Scientist: The target is a flavoprotein oxidoreductase from an Afipia species.

Target sequence: MDGGVAMTHEIRPTVGAQDFMLGMRQVVSSVAIVTARADGVRNGLTATAVCSVSAEPPTILVCVNRNASAEPLIAAGGCFGVNFLADTQEAIARAFSTSKLSADQRFEQGAWREIVTGAPILDGAVASFDCSVREQIVAGTHHIYIGRVMAASFVDQGALLYRSGTFRRLGQLDCSEKSSAASG

Starting minibinder: DYFEFDDVMTEKDFKEYLKNYPFVAKQYEKLGKKPPKKGKYSELAFYLEQNDEKFLKLAKEILKEN

A model of the two together, with the target as the first chain:
Amino acid sequence: MDGGVAMTHEIRPTVGAQDFMLGMRQVVSSVAIVTARADGVRNGLTATAVCSVSAEPPTILVCVNRNASAEPLIAAGGCFGVNFLADTQEAIARAFSTSKLSADQRFEQGAWREIVTGAPILDGAVASFDCSVREQIVAGTHHIYIGRVMAASFVDQGALLYRSGTFRRLGQLDCSEKSSAASG
Amino acid sequence: DYFEFDDVMTEKDFKEYLKNYPFVAKQYEKLGKKPPKKGKYSELAFYLEQNDEKFLKLAKEILKEN
Repeated sequence: MDGGVAMTHEIRPTVGAQDFMLGMRQVVSSVAIVTARADGVRNGLTATAVCSVSAEPPTILVCVNRNASAEPLIAAGGCFGVNFLADTQEAIARAFSTSKLSADQRFEQGAWREIVTGAPILDGAVASFDCSVREQIVAGTHHIYIGRVMAASFVDQGALLYRSGTFRRLGQLDCSEKSSAASG
Repeated sequence: DYFEFDDVMTEKDFKEYLKNYPFVAKQYEKLGKKPPKKGKYSELAFYLEQNDEKFLKLAKEILKEN
């Protein structure tokens, strides 16, 4: 019989889901609202799974649960907005993350406009990116949407962050002696 | 808990949603109260709230056949 050596690739077990989730809870993330428009309607969701991909061409990606109500609009409309929230915009983050509000009620929080693609873009966001979908990749429970950025806006404000189940503000590293609050 | 702020209703969430949105509840009743495909309650709620024939057709497509 042939004397060749077969190379086998053993499938090693992945880390357990609990340890993965506990690790991810330690990571600080910027909070964004991912929005879409198609067929005369709009929707959106609060998201932290957003990544800058490239500056040339300007490219961003988002990961969206396949069962989220906004996901079919991204697919059908071929566009999405990424609206990174200011630390004064926590109410918007909560409105887009609750199952108790209709899509129209979610958009009552904040002021929204269209720029190029039709995707809703939030006034006063720390940074907003109006994106045209270039790719959709199936990744288990989620779709990864890679988008080309057609317009961008930004303001100089503190970012809304998320860690371990709570919304957070960006702090500065303190290089000076902490001020005492004692009077006199 | 860890999560990605999924806009994904459970069946319990959907039942509570219907209590707060009688129009959506009425639309769902017209469709026979058939459950949607697994995990599709958020999508169903969104389609039913639109009061639009195109979205009503999309709602029908995600309901289980029985």

Colleague: All structures and binding effects here are computed predictions, not measurements.

Scientist: What happens with Ser42 to Asn, in the binder's third helix?

Colleague: Predicted affinity decreases. Both side chains rest against the target's Ser69, so the larger amide adds no partner and may fit less comfortably. The starting design remains the reference.

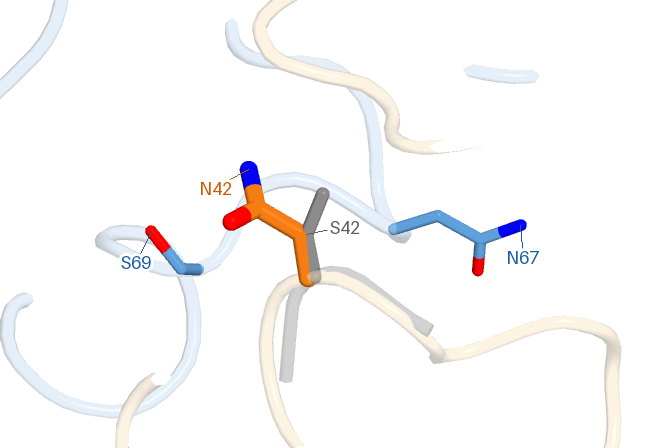
Ser42 to Asn near Asn67 and Ser69, with the old side chain gray, the new one orange and target residues blue. Dashes in these pictures mark polar contacts in a single prediction; a bond that most other predictions lack is treated as absent in the text.

Scientist: And Phe46 to Leu, in the same helix?

Colleague: Predicted binding is weaker. Phenylalanine lies against the target's Val41, Asn43, Ser69, Leu73 and Ala103. Leucine keeps the first four but loses Ala103, suggesting that the broad ring fills this site better.

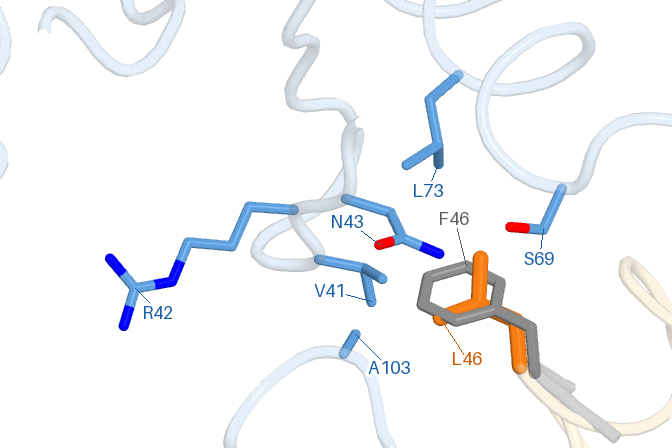
Phe46 to Leu, with the target's Val41, Asn43, Ser69, Leu73 and Ala103.

Scientist: How does Ser42 to Gln fare?

Colleague: It is a much poorer predicted binder. Glutamine still touches the target's Ser69, so the contacts don't explain the drop. With the asparagine result, it suggests limited room for longer side chains.

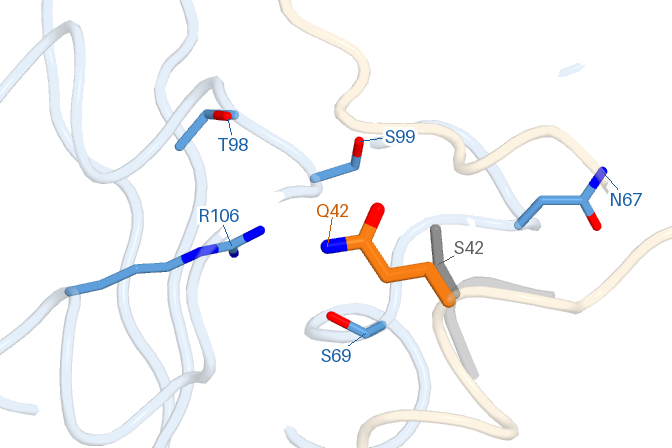
Ser42 to Gln, with the target's Asn67, Ser69 and Arg106.

Scientist: What about Lys40 to Glu, in the loop before that helix?

Colleague: Predicted affinity decreases sharply. Lysine hydrogen-bonds to the target's Asn67 and the backbone of Arg66, while the variant has no reliable modelled placement. Glutamate cannot donate those bonds, and its charge may be a poor match for backbone oxygen.

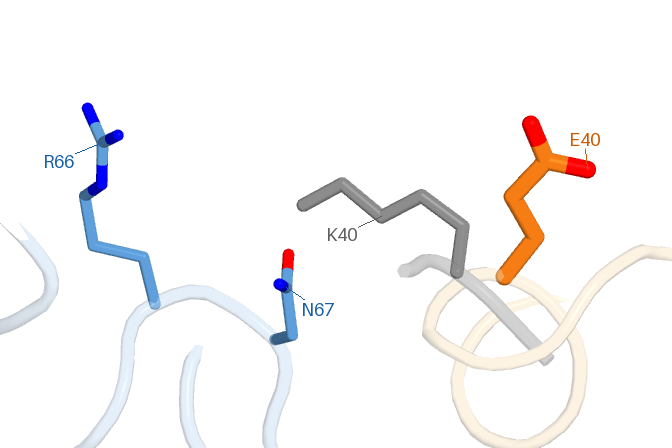
Lys40 to Glu, overlaid on the reference pose beside the target's Arg66 and Asn67.

Scientist: Take Glu4 to Asp, in the binder's N-terminal loop.

Colleague: Predicted binding is about the same. Glutamate has no consistent partner, and aspartate gains a hydrogen bond to the target's Tyr162. That bond brings no evident benefit, so Glu4 stays.

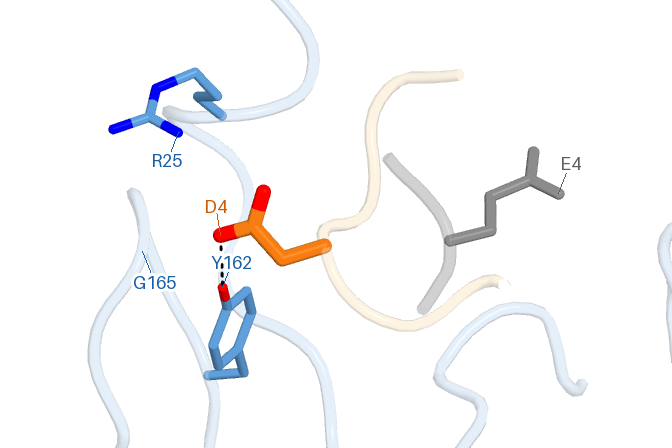
Glu4 to Asp near the target's Arg25 and Tyr162, with the old binder overlaid on the new pose.

Scientist: What does the loop mutation Gly39 to Asp do?

Colleague: Predicted affinity hardly moves. Either residue only grazes the target's Asn67, so the added carboxylate seems to have little to do. The reference keeps glycine.

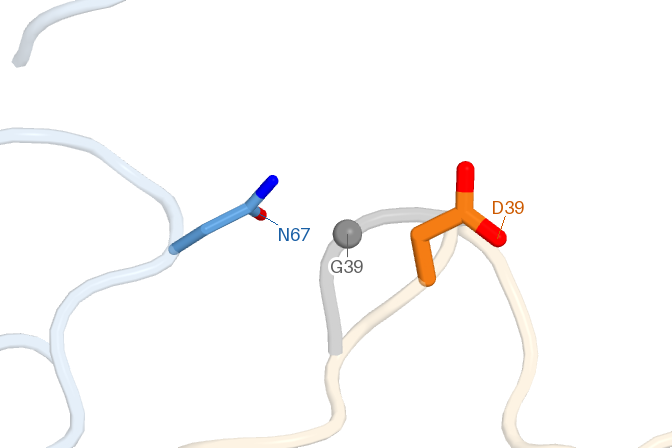
Gly39 to Asp beside the target's Asn67.

Scientist: And Asp7 to Glu, back in the N-terminal loop?

Colleague: This is predicted to boost binding, and it becomes the reference. Aspartate has a hydrogen bond to the target's Ser69 and a salt bridge with Arg106, whereas glutamate here only brushes Ala68, Ser97 and Ser99. However, the binder's neighbouring Asp6 gains backbone-to-backbone hydrogen bonds with the target's Ser97 and Ser99. The extra methylene may let the loop settle closer to that stretch.

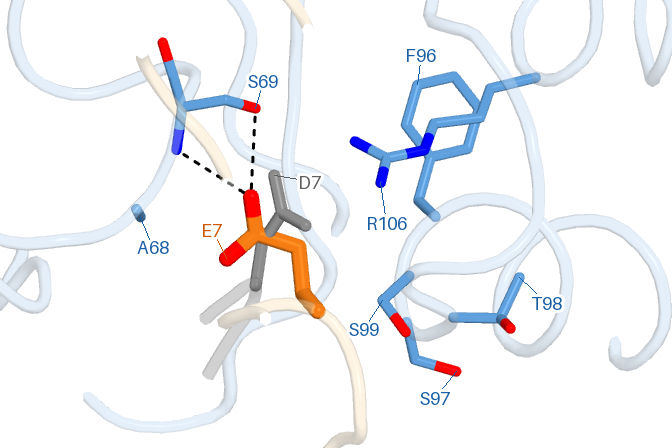
Asp7 to Glu, with the target's Ala68, Ser69, Ser97, Ser99 and Arg106.

Scientist: How about Tyr21 to Trp, in the loop after the first helix?

Colleague: The variant is expected to be a far weaker binder. Tyrosine sits against the target's Ser102 and Gln105 and hydrogen-bonds to the latter. With tryptophan, the complex cannot be modelled with confidence; the double ring may be too bulky.

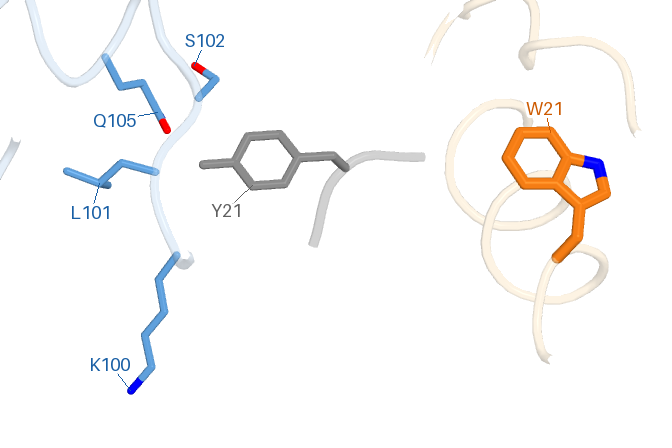
Tyr21 to Trp, overlaid on the reference pose near the target's Ser102 and Gln105.

Scientist: What comes of Phe3 to Leu, near the N-terminus?

Colleague: Predicted binding is essentially unchanged. Phenylalanine leans on the target's Thr48 and Tyr162, and leucine makes no lasting contact. That packing appears dispensable, though the reference retains Phe3.

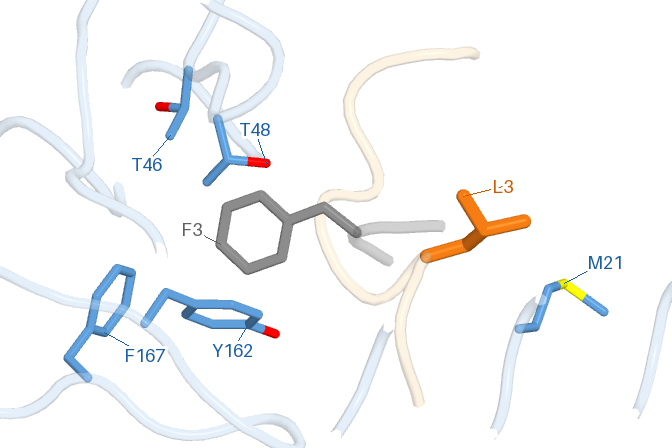
Phe3 to Leu, with the target's Thr48 and Tyr162.

Scientist: And if the next step is Tyr21 to His?

Colleague: Predicted affinity increases, making this the reference. Histidine gives up tyrosine's packing but preserves the hydrogen bond to the target's Gln105. The binder's Val8 and Tyr17 also gain contact with the target's Ala68 and Leu101, respectively. Given the tryptophan result, a compact polar ring seems to suit this spot.

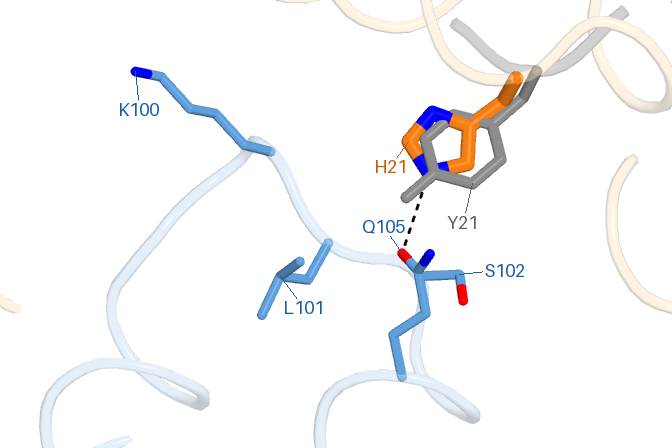
Tyr21 to His, with the target's Leu101, Ser102 and Gln105.

Scientist: What about Asp6 to Tyr, in the N-terminal loop?

Colleague: That mutation is predicted to diminish binding. Aspartate's hydrogen bond to the target's Asn65 gives way to tyrosine packing against Ser97. A large ring is probably a poor substitute for a short hydrogen-bond acceptor in these polar surroundings.

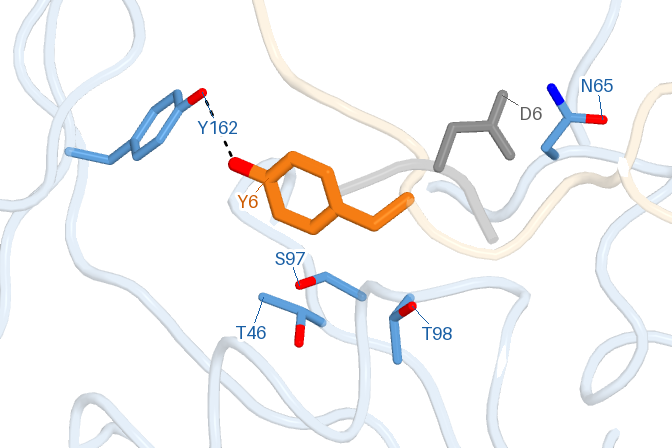
Asp6 to Tyr, with the target's Asn65 and Ser97.

Scientist: How does Gly39 to Pro turn out?

Colleague: Predicted binding is much weaker. Glycine only skims the target's Asn67, yet proline leaves no dependable bound arrangement. Since aspartate is tolerated here, the likely problem is proline's restricted backbone, which could distort the loop carrying the binder's Lys40.

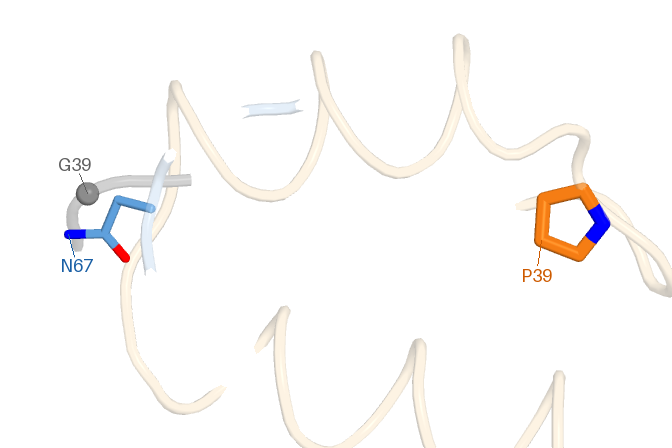
Gly39 to Pro, overlaid on the reference pose beside the target's Asn67.

Scientist: And Tyr2 to Val, near the start of the chain?

Colleague: Predicted affinity holds steady, so Tyr2 stays. Tyrosine contacts the target's Met21 and Met24, while valine meets His142 instead. This end of the binder appears able to shift between resting places at little cost.

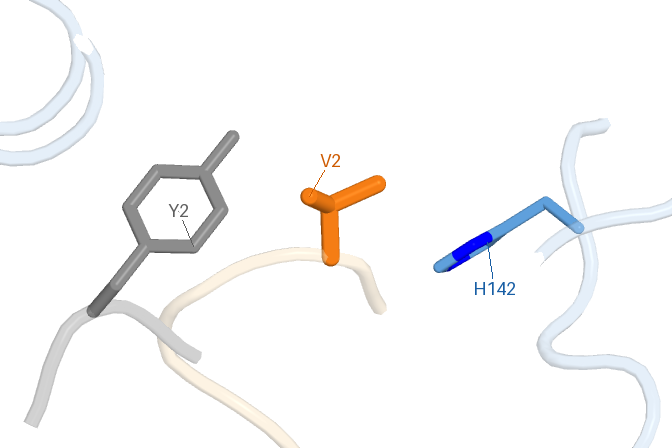
Tyr2 to Val near the target's His142, with the old binder overlaid on the new pose.

Scientist: What does Glu43 to Trp do in the third helix?

Colleague: It gives a better predicted binder, which becomes the reference. Glutamate touches only the target's Pro72. Tryptophan spreads across Asn67, Glu71 and Pro72 and hydrogen-bonds to the backbone at Arg66 and Ala68. The binder's Lys40 also recovers its bonds to the target's Arg66 and Asn67. Indole offers both a broad face and an NH donor, and replacing the acid may also ease repulsion from Glu71.

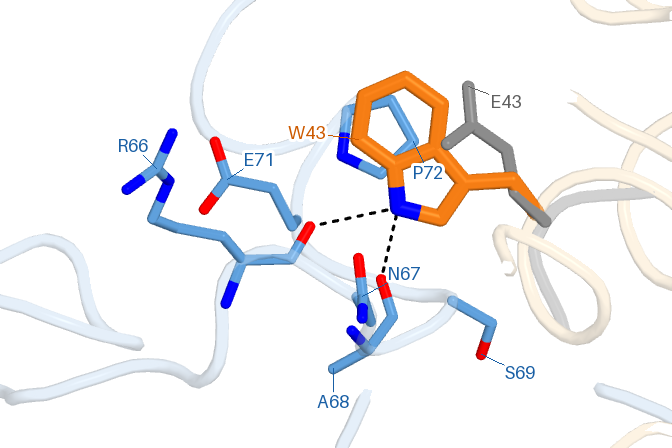
Glu43 to Trp, with the target's Arg66, Asn67, Ala68, Glu71 and Pro72.

Scientist: How about Asp1 to Glu, at the binder's tip?

Colleague: Predicted binding stays level. Aspartate makes only glancing contact with the target's Ala49, Cys63, Asn65 and His142, and glutamate finds no regular partner. There seems to be little to lose, and the reference stands.

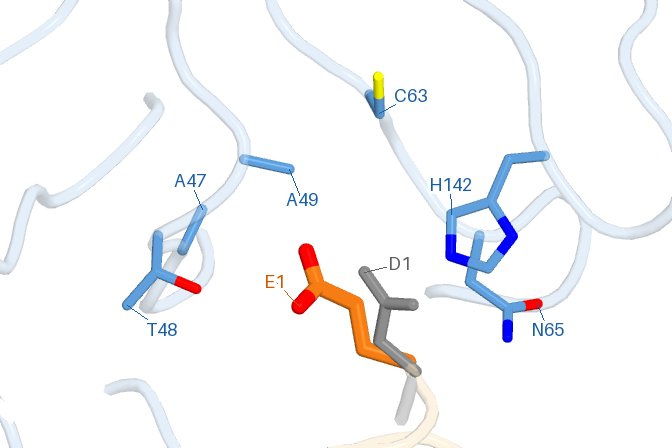
Asp1 to Glu, with the target's Ala49, Cys63, Asn65 and His142.

Scientist: What follows from Tyr17 to Asn, in the first helix?

Colleague: Predicted affinity decreases greatly. Tyrosine lies against the target's Lys100, and the asparagine variant has no trustworthy modelled position. The short amide may be unable to replace the ring's packing, or may destabilize the helix.

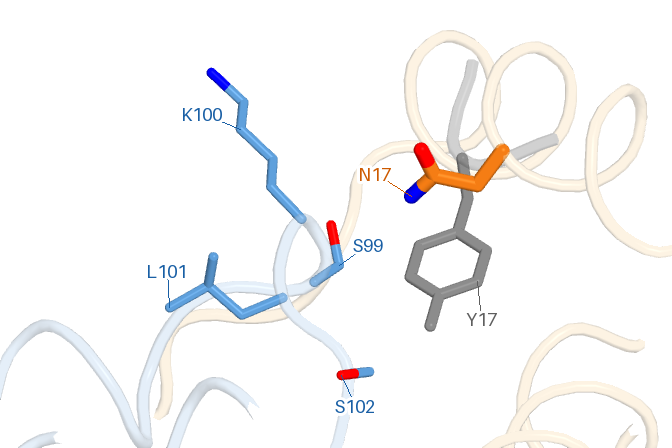
Tyr17 to Asn, overlaid on the reference pose near the target's Lys100.

Scientist: And Asp1 to Gly?

Colleague: There is no real change in predicted binding. Aspartate's light contacts are replaced by a hydrogen bond from glycine's backbone to the target's Ser29. As with glutamate, the side chain here seems unimportant, and Asp1 stays.

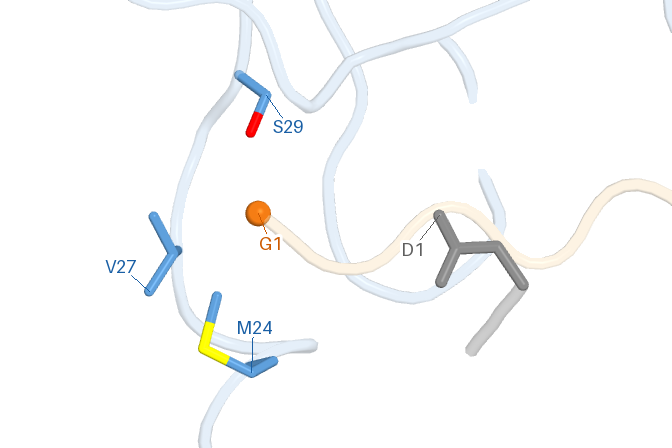
Asp1 to Gly near the target's Ser29, with the old binder overlaid on the new pose.

Scientist: Which design comes out best overall?

Colleague: The one combining Asp7 to Glu, Tyr21 to His and Glu43 to Trp. It is expected to be a much stronger binder than the start, and its interface is modelled with confidence. In this complex, Glu7 does hydrogen-bond to the target's Ser69 and form a salt bridge with Arg106.

Final sequence: DYFEFDEVMTEKDFKEYLKNHPFVAKQYEKLGKKPPKKGKYSWLAFYLEQNDEKFLKLAKEILKEN

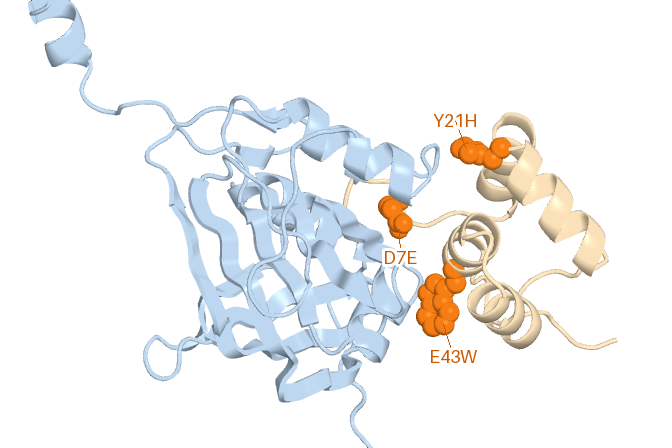
The final complex, with the target pale blue, the binder pale orange and the side chains that differ from the start as orange spheres.

Scientist: So what does this target want from a binder?

Colleague: In the binder's third helix, the predictions favor a small residue at 42, tryptophan at 43 for packing and backbone hydrogen bonds, and phenylalanine at 46 against the target's Val41, Leu73 and Ala103. Just before that helix, they favor lysine at 40, donating to the target's Arg66 backbone and Asn67.

In the N-terminal loop, they favor aspartate at 6 and glutamate at 7, with the backbone paired to the target's Ser97 and Ser99. The binder's Phe5 also packs against the target's Tyr162 and Phe167, though no step tests it. Farther along, they favor tyrosine at 17 against the target's Lys100 and a compact hydrogen-bonding ring at 21 facing Gln105.

Binder positions 1 to 4 tolerate the mutations tried but gain nothing. The predictions argue against tyrosine at 6, asparagine at 17, tryptophan at 21, proline at 39, glutamate at 40, either amide at 42 and leucine at 46.